Target, a beta-galactosidase C-terminal domain-containing protein from Planctomycetota: MIEEGTWAWLEIGESDLFAGPLPESVACSAFANRELYLVLANYGQAPASVETSGKYVPVAEPSAAGATRWDLEARSLRILRRCDV

Starting nanobody: QVQLVESGGGLVQAGGSLKVSCAASGRPLSSYVTAWFRQAPGKEREFVSGIRSKGRTHYADSVKGRFTISRDNTKNTVSLQMDSLKPEDTAVYYCAAGLLAPGGIFRESEMAYWGQGTQVTVSS

Computed backbone of the complex, before any changes:
Amino acid sequence: MIEEGTWAWLEIGESDLFAGPLPESVACSAFANRELYLVLANYGQAPASVETSGKYVPVAEPSAAGATRWDLEARSLRILRRCDV
Amino acid sequence: QVQLVESGGGLVQAGGSLKVSCAASGRPLSSYVTAWFRQAPGKEREFVSGIRSKGRTHYADSVKGRFTISRDNTKNTVSLQMDSLKPEDTAVYYCAAGLLAPGGIFRESEMAYWGQGTQVTVSS
Repeated sequence: MIEEGTWAWLEIGESDLFAGPLPESVACSAFANRELYLVLANYGQAPASVETSGKYVPVAEPSAAGATRWDLEARSLRILRRCDV
Repeated sequence: QVQLVESGGGLVQAGGSLKVSCAASGRPLSSYVTAWFRQAPGKEREFVSGIRSKGRTHYADSVKGRFTISRDNTKNTVSLQMDSLKPEDTAVYYCAAGLLAPGGIFRESEMAYWGQGTQVTVSS
């Protein structure tokens, strides 16, 4: 049984979840319970890249190697799960 | 999965100082947000101080200027130095760890791991 997590909208520059500021066109939403999930959305017309402080895997590819660098196509969305905790 | 054990509690005179420590095993505390909460008899547990994974610190208004939170990544410990103690600081002090503290706000419901607590008693 999974306990309900906390939904939060992260403001750029106050988050410990990223190595630096998010690109202007990228927004992050986070959901945490026993797992931490990030929803990264690129609302821009051009690709963007994001560096996370910890390692994540895409929820759609749970067997993938954990990574810290995430490329986001224009007008795209990725859902990631923290895997190094 | 991190296990937390508090130590350092005891009896101290008002105006005195005491340091409580939280030792973690299993995972590095630098991957978590860590906070101290306290619960006095008959009261709800309340936030005291927190430290985010990158090291930024936060304090409840009632302890600002008197309490200092710190983390030692080599020993995998978080400590709370408590100076100028008052009888109203008497409580069980709990160490807690979680994955997220949005805006620097450490909510009890977001702390996934808890120690068993250490008693601090401040006599007049």

The starting nanobody sets CDR2 against the target's acidic loop around Glu14 and Asp16, and CDR1 against its terminal Val85. CDR3 covers a largely nonpolar patch that includes target Leu17, Ala30 and Leu36, and reaches Thr6. Numbering is sequential along each chain, with no antibody scheme. All structures and outcomes here come from computation, and none has been measured.

## Design 1

p.Glu110Tyr replaces a CDR3 glutamate that hydrogen-bonds to and rests against target Thr6. Predicted affinity decreases, so the start remains the working design. The variant has no reliable pose, though losing the hydrogen bond may matter.

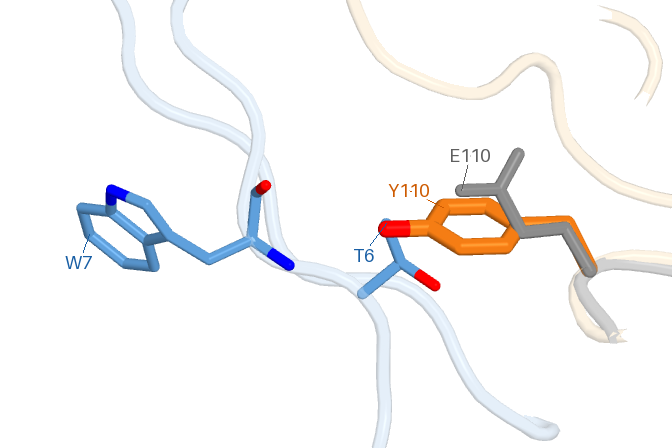
p.Glu110Tyr, laid onto the earlier pose near target Thr6 and Trp7, with the old side chain gray, the new one orange and target residues blue. These views use one predicted model apiece and draw its polar contacts as dashes; only those that persist from model to model count as bonds in the text.

## Design 2

p.Gly98Ala + p.Ala101Val changes two CDR3 residues without stable target contacts. The calculation favors the pair, and both are kept. Neither engages the target, but binder Leu100, between them, gains contact with target Leu36, perhaps through a change in loop shape.

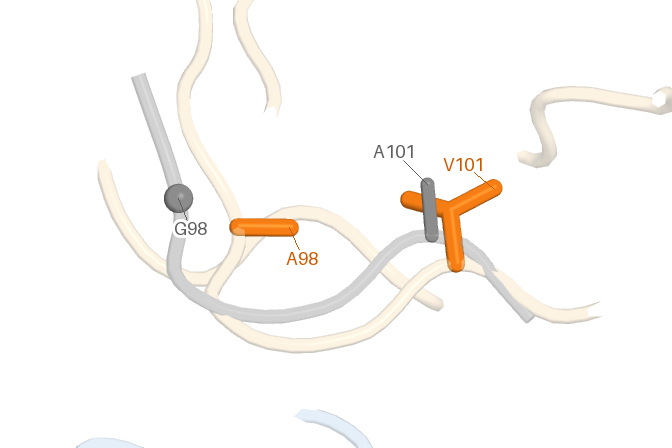
p.Gly98Ala + p.Ala101Val, with no target residue near enough to draw.

## Design 3

p.Glu110Tyr returns on the new background, where the glutamate touches target Thr6 without a hydrogen bond. Predicted affinity increases, and the tyrosine stays.

Tyr110 has no lasting contact. Binder Arg52 gains a salt bridge to target Glu14, while binder Leu100 leaves target Leu17 and Leu36. Context evidently matters: the glutamate may be cheaper to replace once its hydrogen bond is gone.

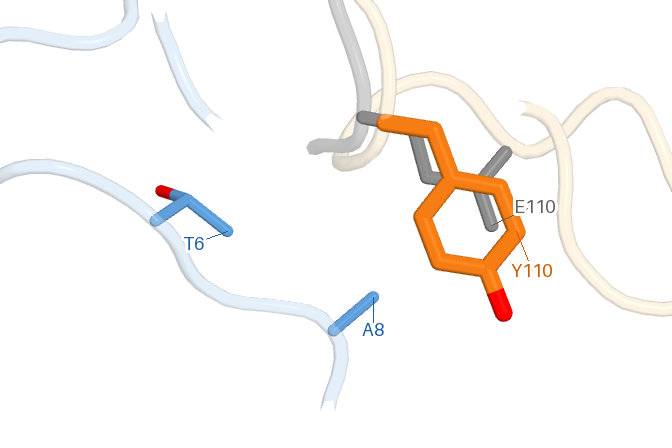
p.Glu110Tyr beside target Thr6 and Ala8.

## Design 4

p.Leu99Val shortens a CDR3 leucine lying against target Glu35, Leu36 and Val85. It is strongly disfavored by the calculation and dropped. No dependable pose emerges; valine may be too short to span that surface.

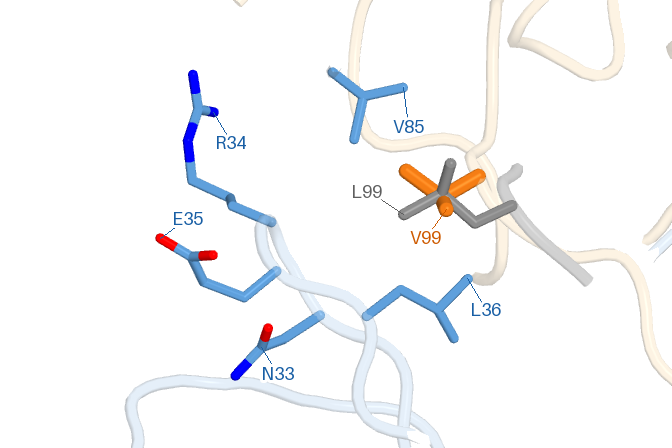
p.Leu99Val with target Glu35, Leu36 and Val85.

## Design 5

p.Leu100Asn puts an amide where a CDR3 leucine touches target Ile12, Ala30 and Ala32. Predicted affinity decreases sharply, so leucine remains. The complex is uncertain, but a polar group would probably find few hydrogen-bond partners among those side chains.

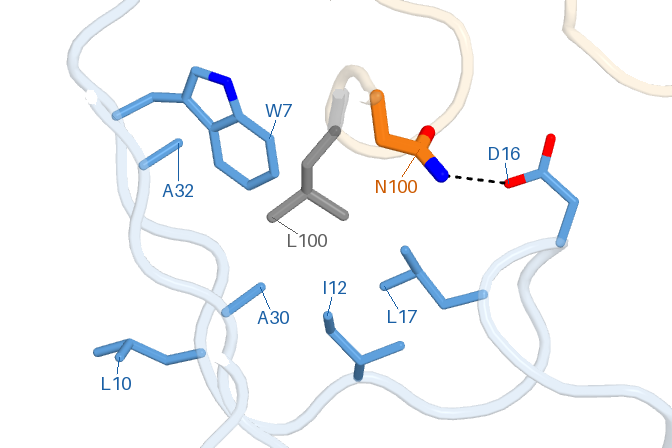
p.Leu100Asn among target Ile12, Ala30 and Ala32.

## Design 6

In p.His58Lys + p.Pro102Gly + p.Ser109Asp, the CDR2 histidine has no stable contact, while in CDR3 the proline touches target Leu10 and the serine grazes Thr6. The calculation strongly disfavors the set, which is discarded.

None of the new residues holds the target, and binder Leu100 trades target Ala30 for Ala8. Glycine may loosen the loop, but its effect is not isolated.

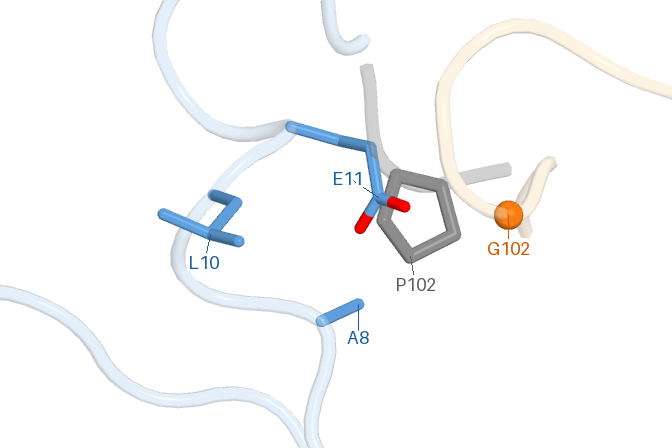
p.Pro102Gly near target Ala8, Leu10 and Glu11.

## Design 7

p.Lys54Ser + p.Leu100Phe spans two loops. The CDR2 lysine hydrogen-bonds to the target backbone at Ser15 and Phe18 and touches Asp16; the leucine meets target Ile12, Ala30 and Ala32. Predicted affinity decreases, and neither is kept.

Ser54 hydrogen-bonds to target Asp16, and Phe100 contacts target Leu10, Leu17 and Ala30. These may not repay the loss of the lysine's bonds and of binder Arg52's salt bridge to target Glu14.

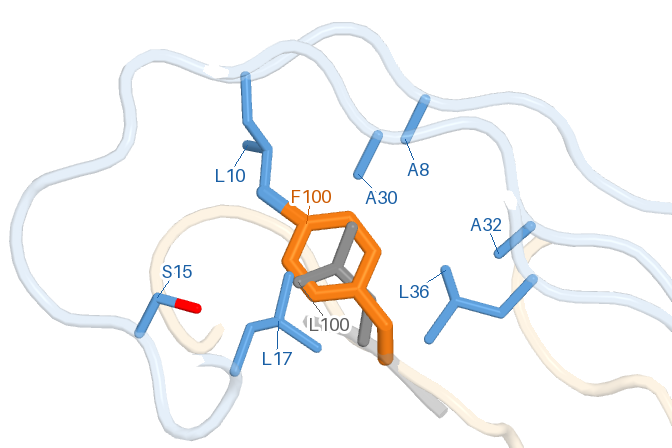
p.Leu100Phe with target Leu10, Leu17 and Ala30.

## Design 8

p.Leu99Arg brings charge to the position touching target Glu35, Leu36 and Val85. A large decrease in predicted affinity leaves the working design unchanged. There is no trustworthy pose, but partly burying a charge could cost more than pairing with Glu35 would return.

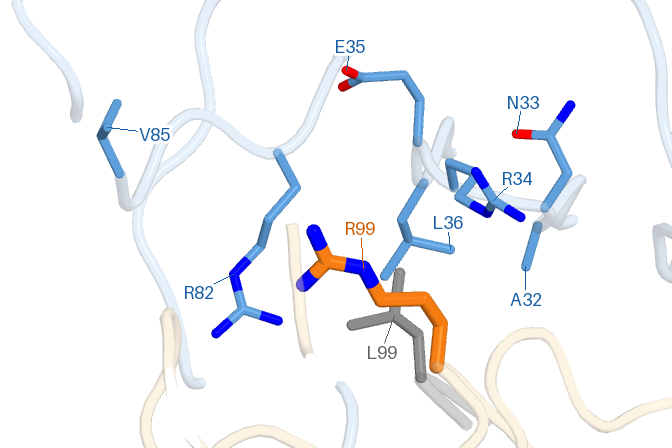
p.Leu99Arg near target Arg34, Glu35, Leu36 and Arg82.

## Design 9

p.Leu99Ala trims the same leucine, against target Glu35, Leu36 and Val85, to a methyl group. The calculation heavily disfavors it, and leucine stays. The binder cannot be placed reliably, plausibly because too much nonpolar surface is gone.

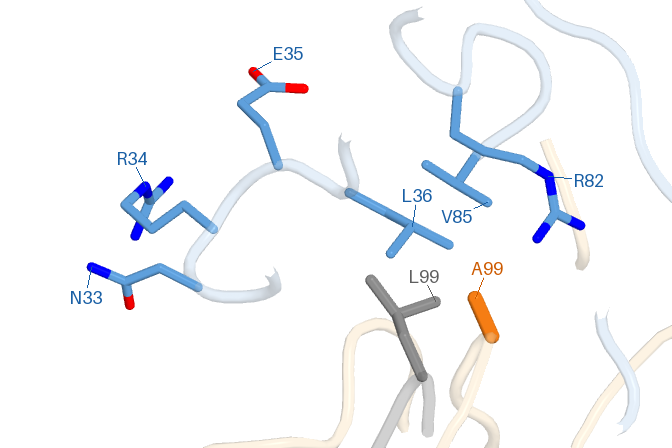
p.Leu99Ala beside target Glu35, Leu36 and Val85.

## Design 10

p.Ser53Gln lengthens a CDR2 residue that only brushes target Asp16. Predicted affinity increases, making this the working design. Gln53 lies against Asp16 and hydrogen-bonds to it through the binder backbone, suggesting that the longer side chain helps seat the loop.

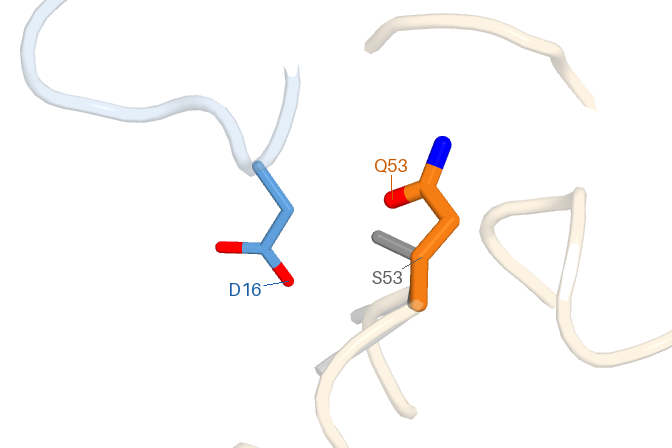
p.Ser53Gln at target Asp16.

## Design 11

Next is p.Pro28Val + p.Leu99Trp + p.Tyr113Trp. The CDR1 proline has no stable contact, the leucine meets target Glu35, Leu36 and Val85, and the CDR3 tyrosine rests on target Arg34. The calculation favors the combination, and all three carry forward.

Trp99 hydrogen-bonds to the backbone of target Arg34 and contacts Leu36 and Arg82. Trp113 stays on Arg34, and Val28 remains free. Binder residues 100, 109 and 110 gain target Ile12, Trp7 and Trp9 respectively, while 52, 100 and 112 lose contacts with the Glu14 backbone, Ala32 and Arg34. An indole offers both a broad face and a hydrogen-bond donor, which may suit position 99, but the gain belongs to the set.

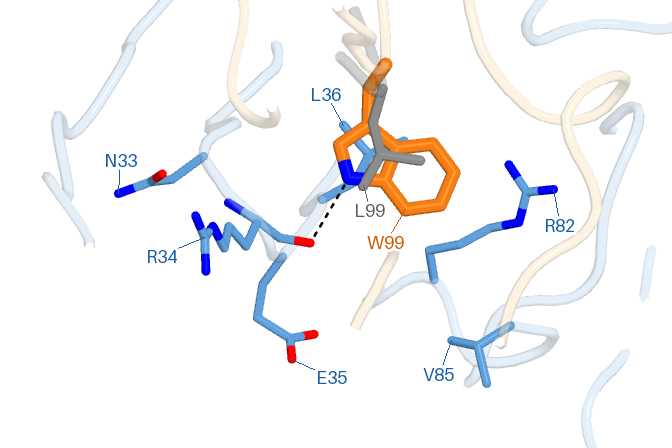
p.Leu99Trp with target Arg34, Leu36 and Arg82.

## Design 12

p.Trp99Val replaces the residue bonded to target Arg34's backbone and touching Leu36 and Arg82. Predicted affinity decreases steeply, so tryptophan is retained. No pose is dependable, and short reach is again a likely cause.

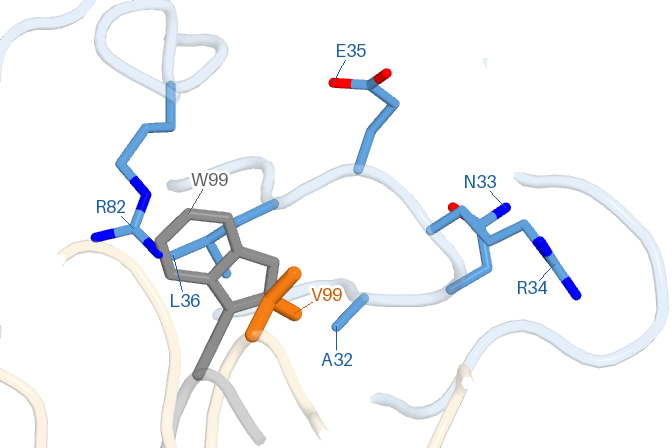
p.Trp99Val near target Arg34, Leu36 and Arg82.

## Design 13

p.Trp99Ile puts isoleucine at the same contact with target Arg34, Leu36 and Arg82. It is strongly disfavored by the calculation and set aside.

Ile99 touches target Leu36 and Val85 without the hydrogen bond, and binder Leu100 and Tyr110 lose target Ile12 and Trp9. Since leucine served earlier, branching next to the backbone, shared by valine and isoleucine, may also fit poorly.

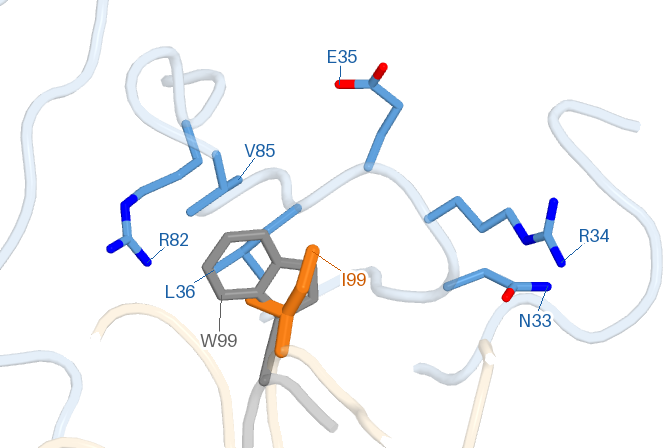
p.Trp99Ile with target Arg34, Leu36 and Val85.

## Design 14

p.Gln53Leu + p.Trp99Leu + p.Trp113Tyr alters the glutamine on target Asp16 and both tryptophans on target Arg34, with Trp99 also touching Leu36 and Arg82. Predicted affinity decreases greatly, and the working design stands.

Positions 53 and 113 keep their contacts, while Leu99 returns to target Glu35, Leu36 and Val85. Binder Lys54 loses its backbone bond to Asp16, and the contacts with target Ile12 and Trp9 vanish again. The resemblance to design 13 implicates position 99 without isolating it.

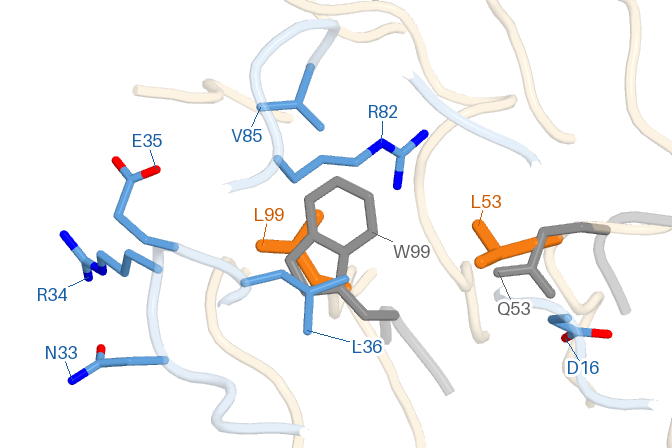
p.Trp99Leu + p.Gln53Leu with target Asp16, Arg34 and Leu36.

## Design 15

In p.Gly26Met + p.Ser31Arg + p.Leu100Ala, the two CDR1 residues graze target Val85 and Arg82 respectively, and the leucine contacts target Trp9, Ile12 and Leu17. The calculation favors this set, which becomes the working design.

Met26 still only grazes Val85. Arg31 lies against target Asp84 and Val85 and bonds to the latter's backbone, despite the like charge of target Arg82 nearby. Ala100 touches target Trp7 and Trp9.

Elsewhere in CDR3, Pro102 gains target Trp7, Ser109 exchanges Trp7 for a backbone bond with Gly5, Tyr110 loses Trp9, and Glu108 approaches the similarly charged target Glu4. Arginine may suit the target's acidic tail, though no single replacement can be credited.

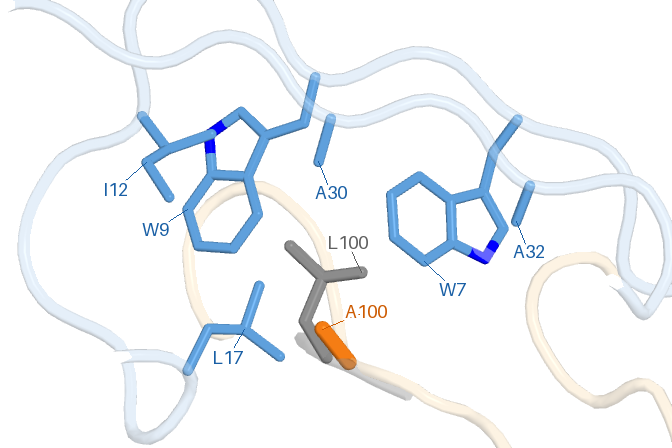
p.Leu100Ala among target Trp7, Trp9, Ile12 and Leu17.

## Design 16

p.Tyr32Val + p.Trp99Ser + p.Glu108Ala changes a CDR1 tyrosine on target Val85, the tryptophan on Arg34, Leu36 and Arg82, and the glutamate near target Glu4. Predicted affinity decreases sharply, and all are dropped. With no reliable pose, a reasonable guess is that losing two aromatic contacts outweighs any relief of repulsion.

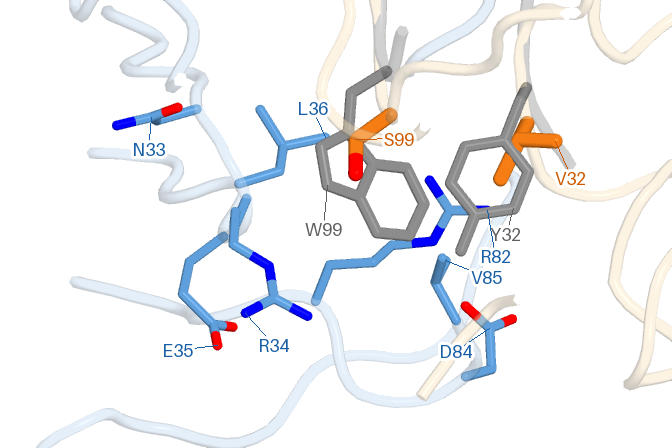
p.Trp99Ser + p.Tyr32Val near target Arg34, Leu36 and Val85.

## Design 17

p.Arg27Phe + p.Arg56Pro + p.Ser109Gly replaces CDR1 and CDR2 arginines that skim target Val85 and Glu14, plus the serine bonded to target Gly5. The calculation disfavors the set, so it is not kept.

Gly109 preserves the bond, which needs only backbone atoms, while Phe27 and Pro56 make no lasting contact. Removing positive charge near an acidic target may contribute.

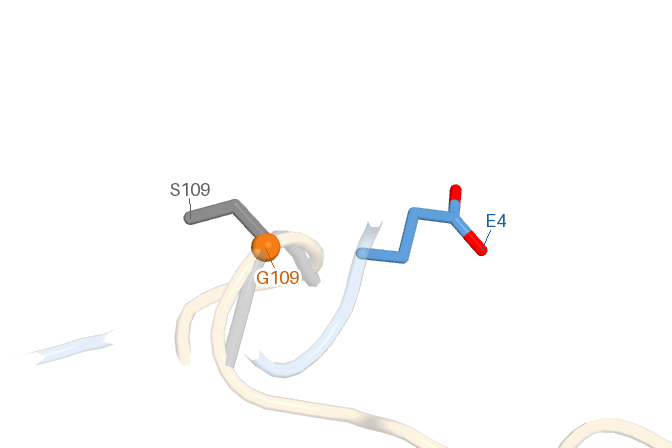
p.Ser109Gly near target Glu4.

## Design 18

p.Arg52Asn replaces the CDR2 arginine that forms salt bridges with target Glu14 and Asp16. The decrease in predicted affinity is large, and arginine stays.

Asn52 touches and hydrogen-bonds to Asp16, but both bridges disappear, as do binder Lys54's bonds to target Asp16 and Ala19. Arginine's charge and reach probably anchor the whole loop.

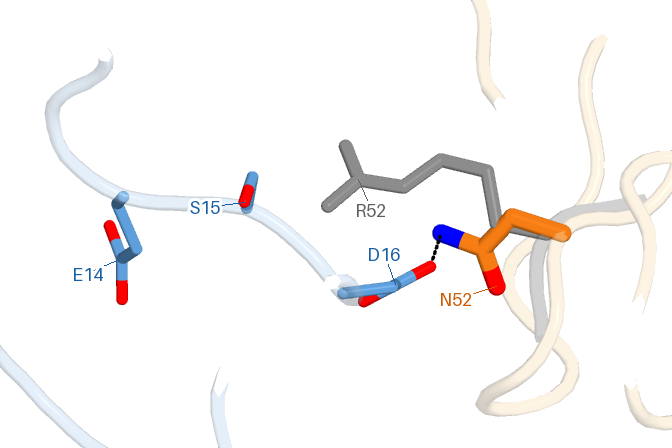
p.Arg52Asn with target Glu14, Ser15 and Asp16.

## Design 19

p.Met26Leu + p.Val28Ala changes two CDR1 residues that lightly touch target Val85. The pair is strongly disfavored by the calculation and discarded.

Neither new residue holds a contact. Binder Tyr32 loses Val85 and Gln53 loses its bond to target Asp16, although binder Arg31, Arg52 and Ala100 gain interactions with target Asp84, Glu14 and Leu17. CDR1 may shift, but the contacts do not explain so large an effect.

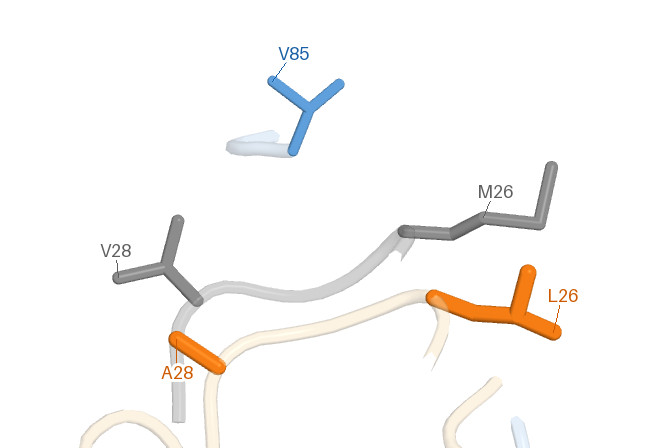
p.Met26Leu + p.Val28Ala beside target Val85.

## What the predictions favor

The best overall is design 15, with predicted affinity far above the start: QVQLVESGGGLVQAGGSLKVSCAASMRVLSRYVTAWFRQAPGKEREFVSGIRQKGRTHYADSVKGRFTISRDNTKNTVSLQMDSLKPEDTAVYYCAAAWAVPGGIFRESYMAWWGQGTQVTVSS

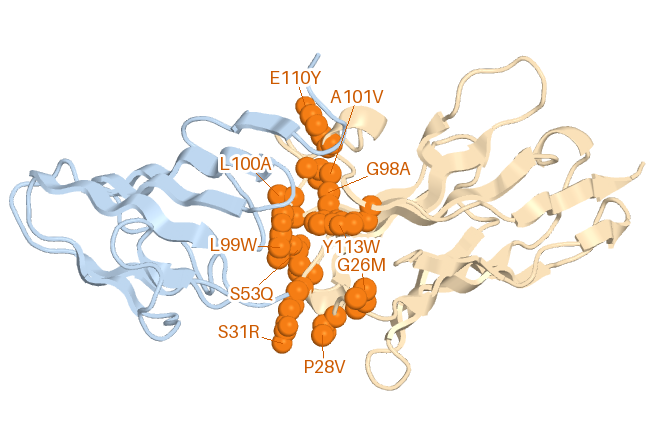
The final complex, with the target pale blue, the binder pale orange and side chains that differ from the start as orange spheres.

At binder position 99, the predictions favor a large, uncharged, hydrophobic side chain against target Leu36. The best design uses tryptophan, which also reaches target Arg34 and Arg82. Small, beta-branched or arginine side chains are the ones to avoid. At position 100, leucine and alanine both appear in favored designs, whereas asparagine is strongly disfavored.

For the target's acidic Glu14 and Asp16 loop, they favor a long, positive Arg52, supported by Gln53 and by Lys54's hydrogen bonds to the target backbone.

Evidence from combined replacements also supports binder Arg31 and Tyr32 at the target's tail, Pro102 on target Trp7 and Trp9, and Trp113 on target Arg34. Finally, avoid treating binder positions 26, 28, 98 and 101 as free to vary: they make little contact, yet changing them in pairs moves predicted affinity.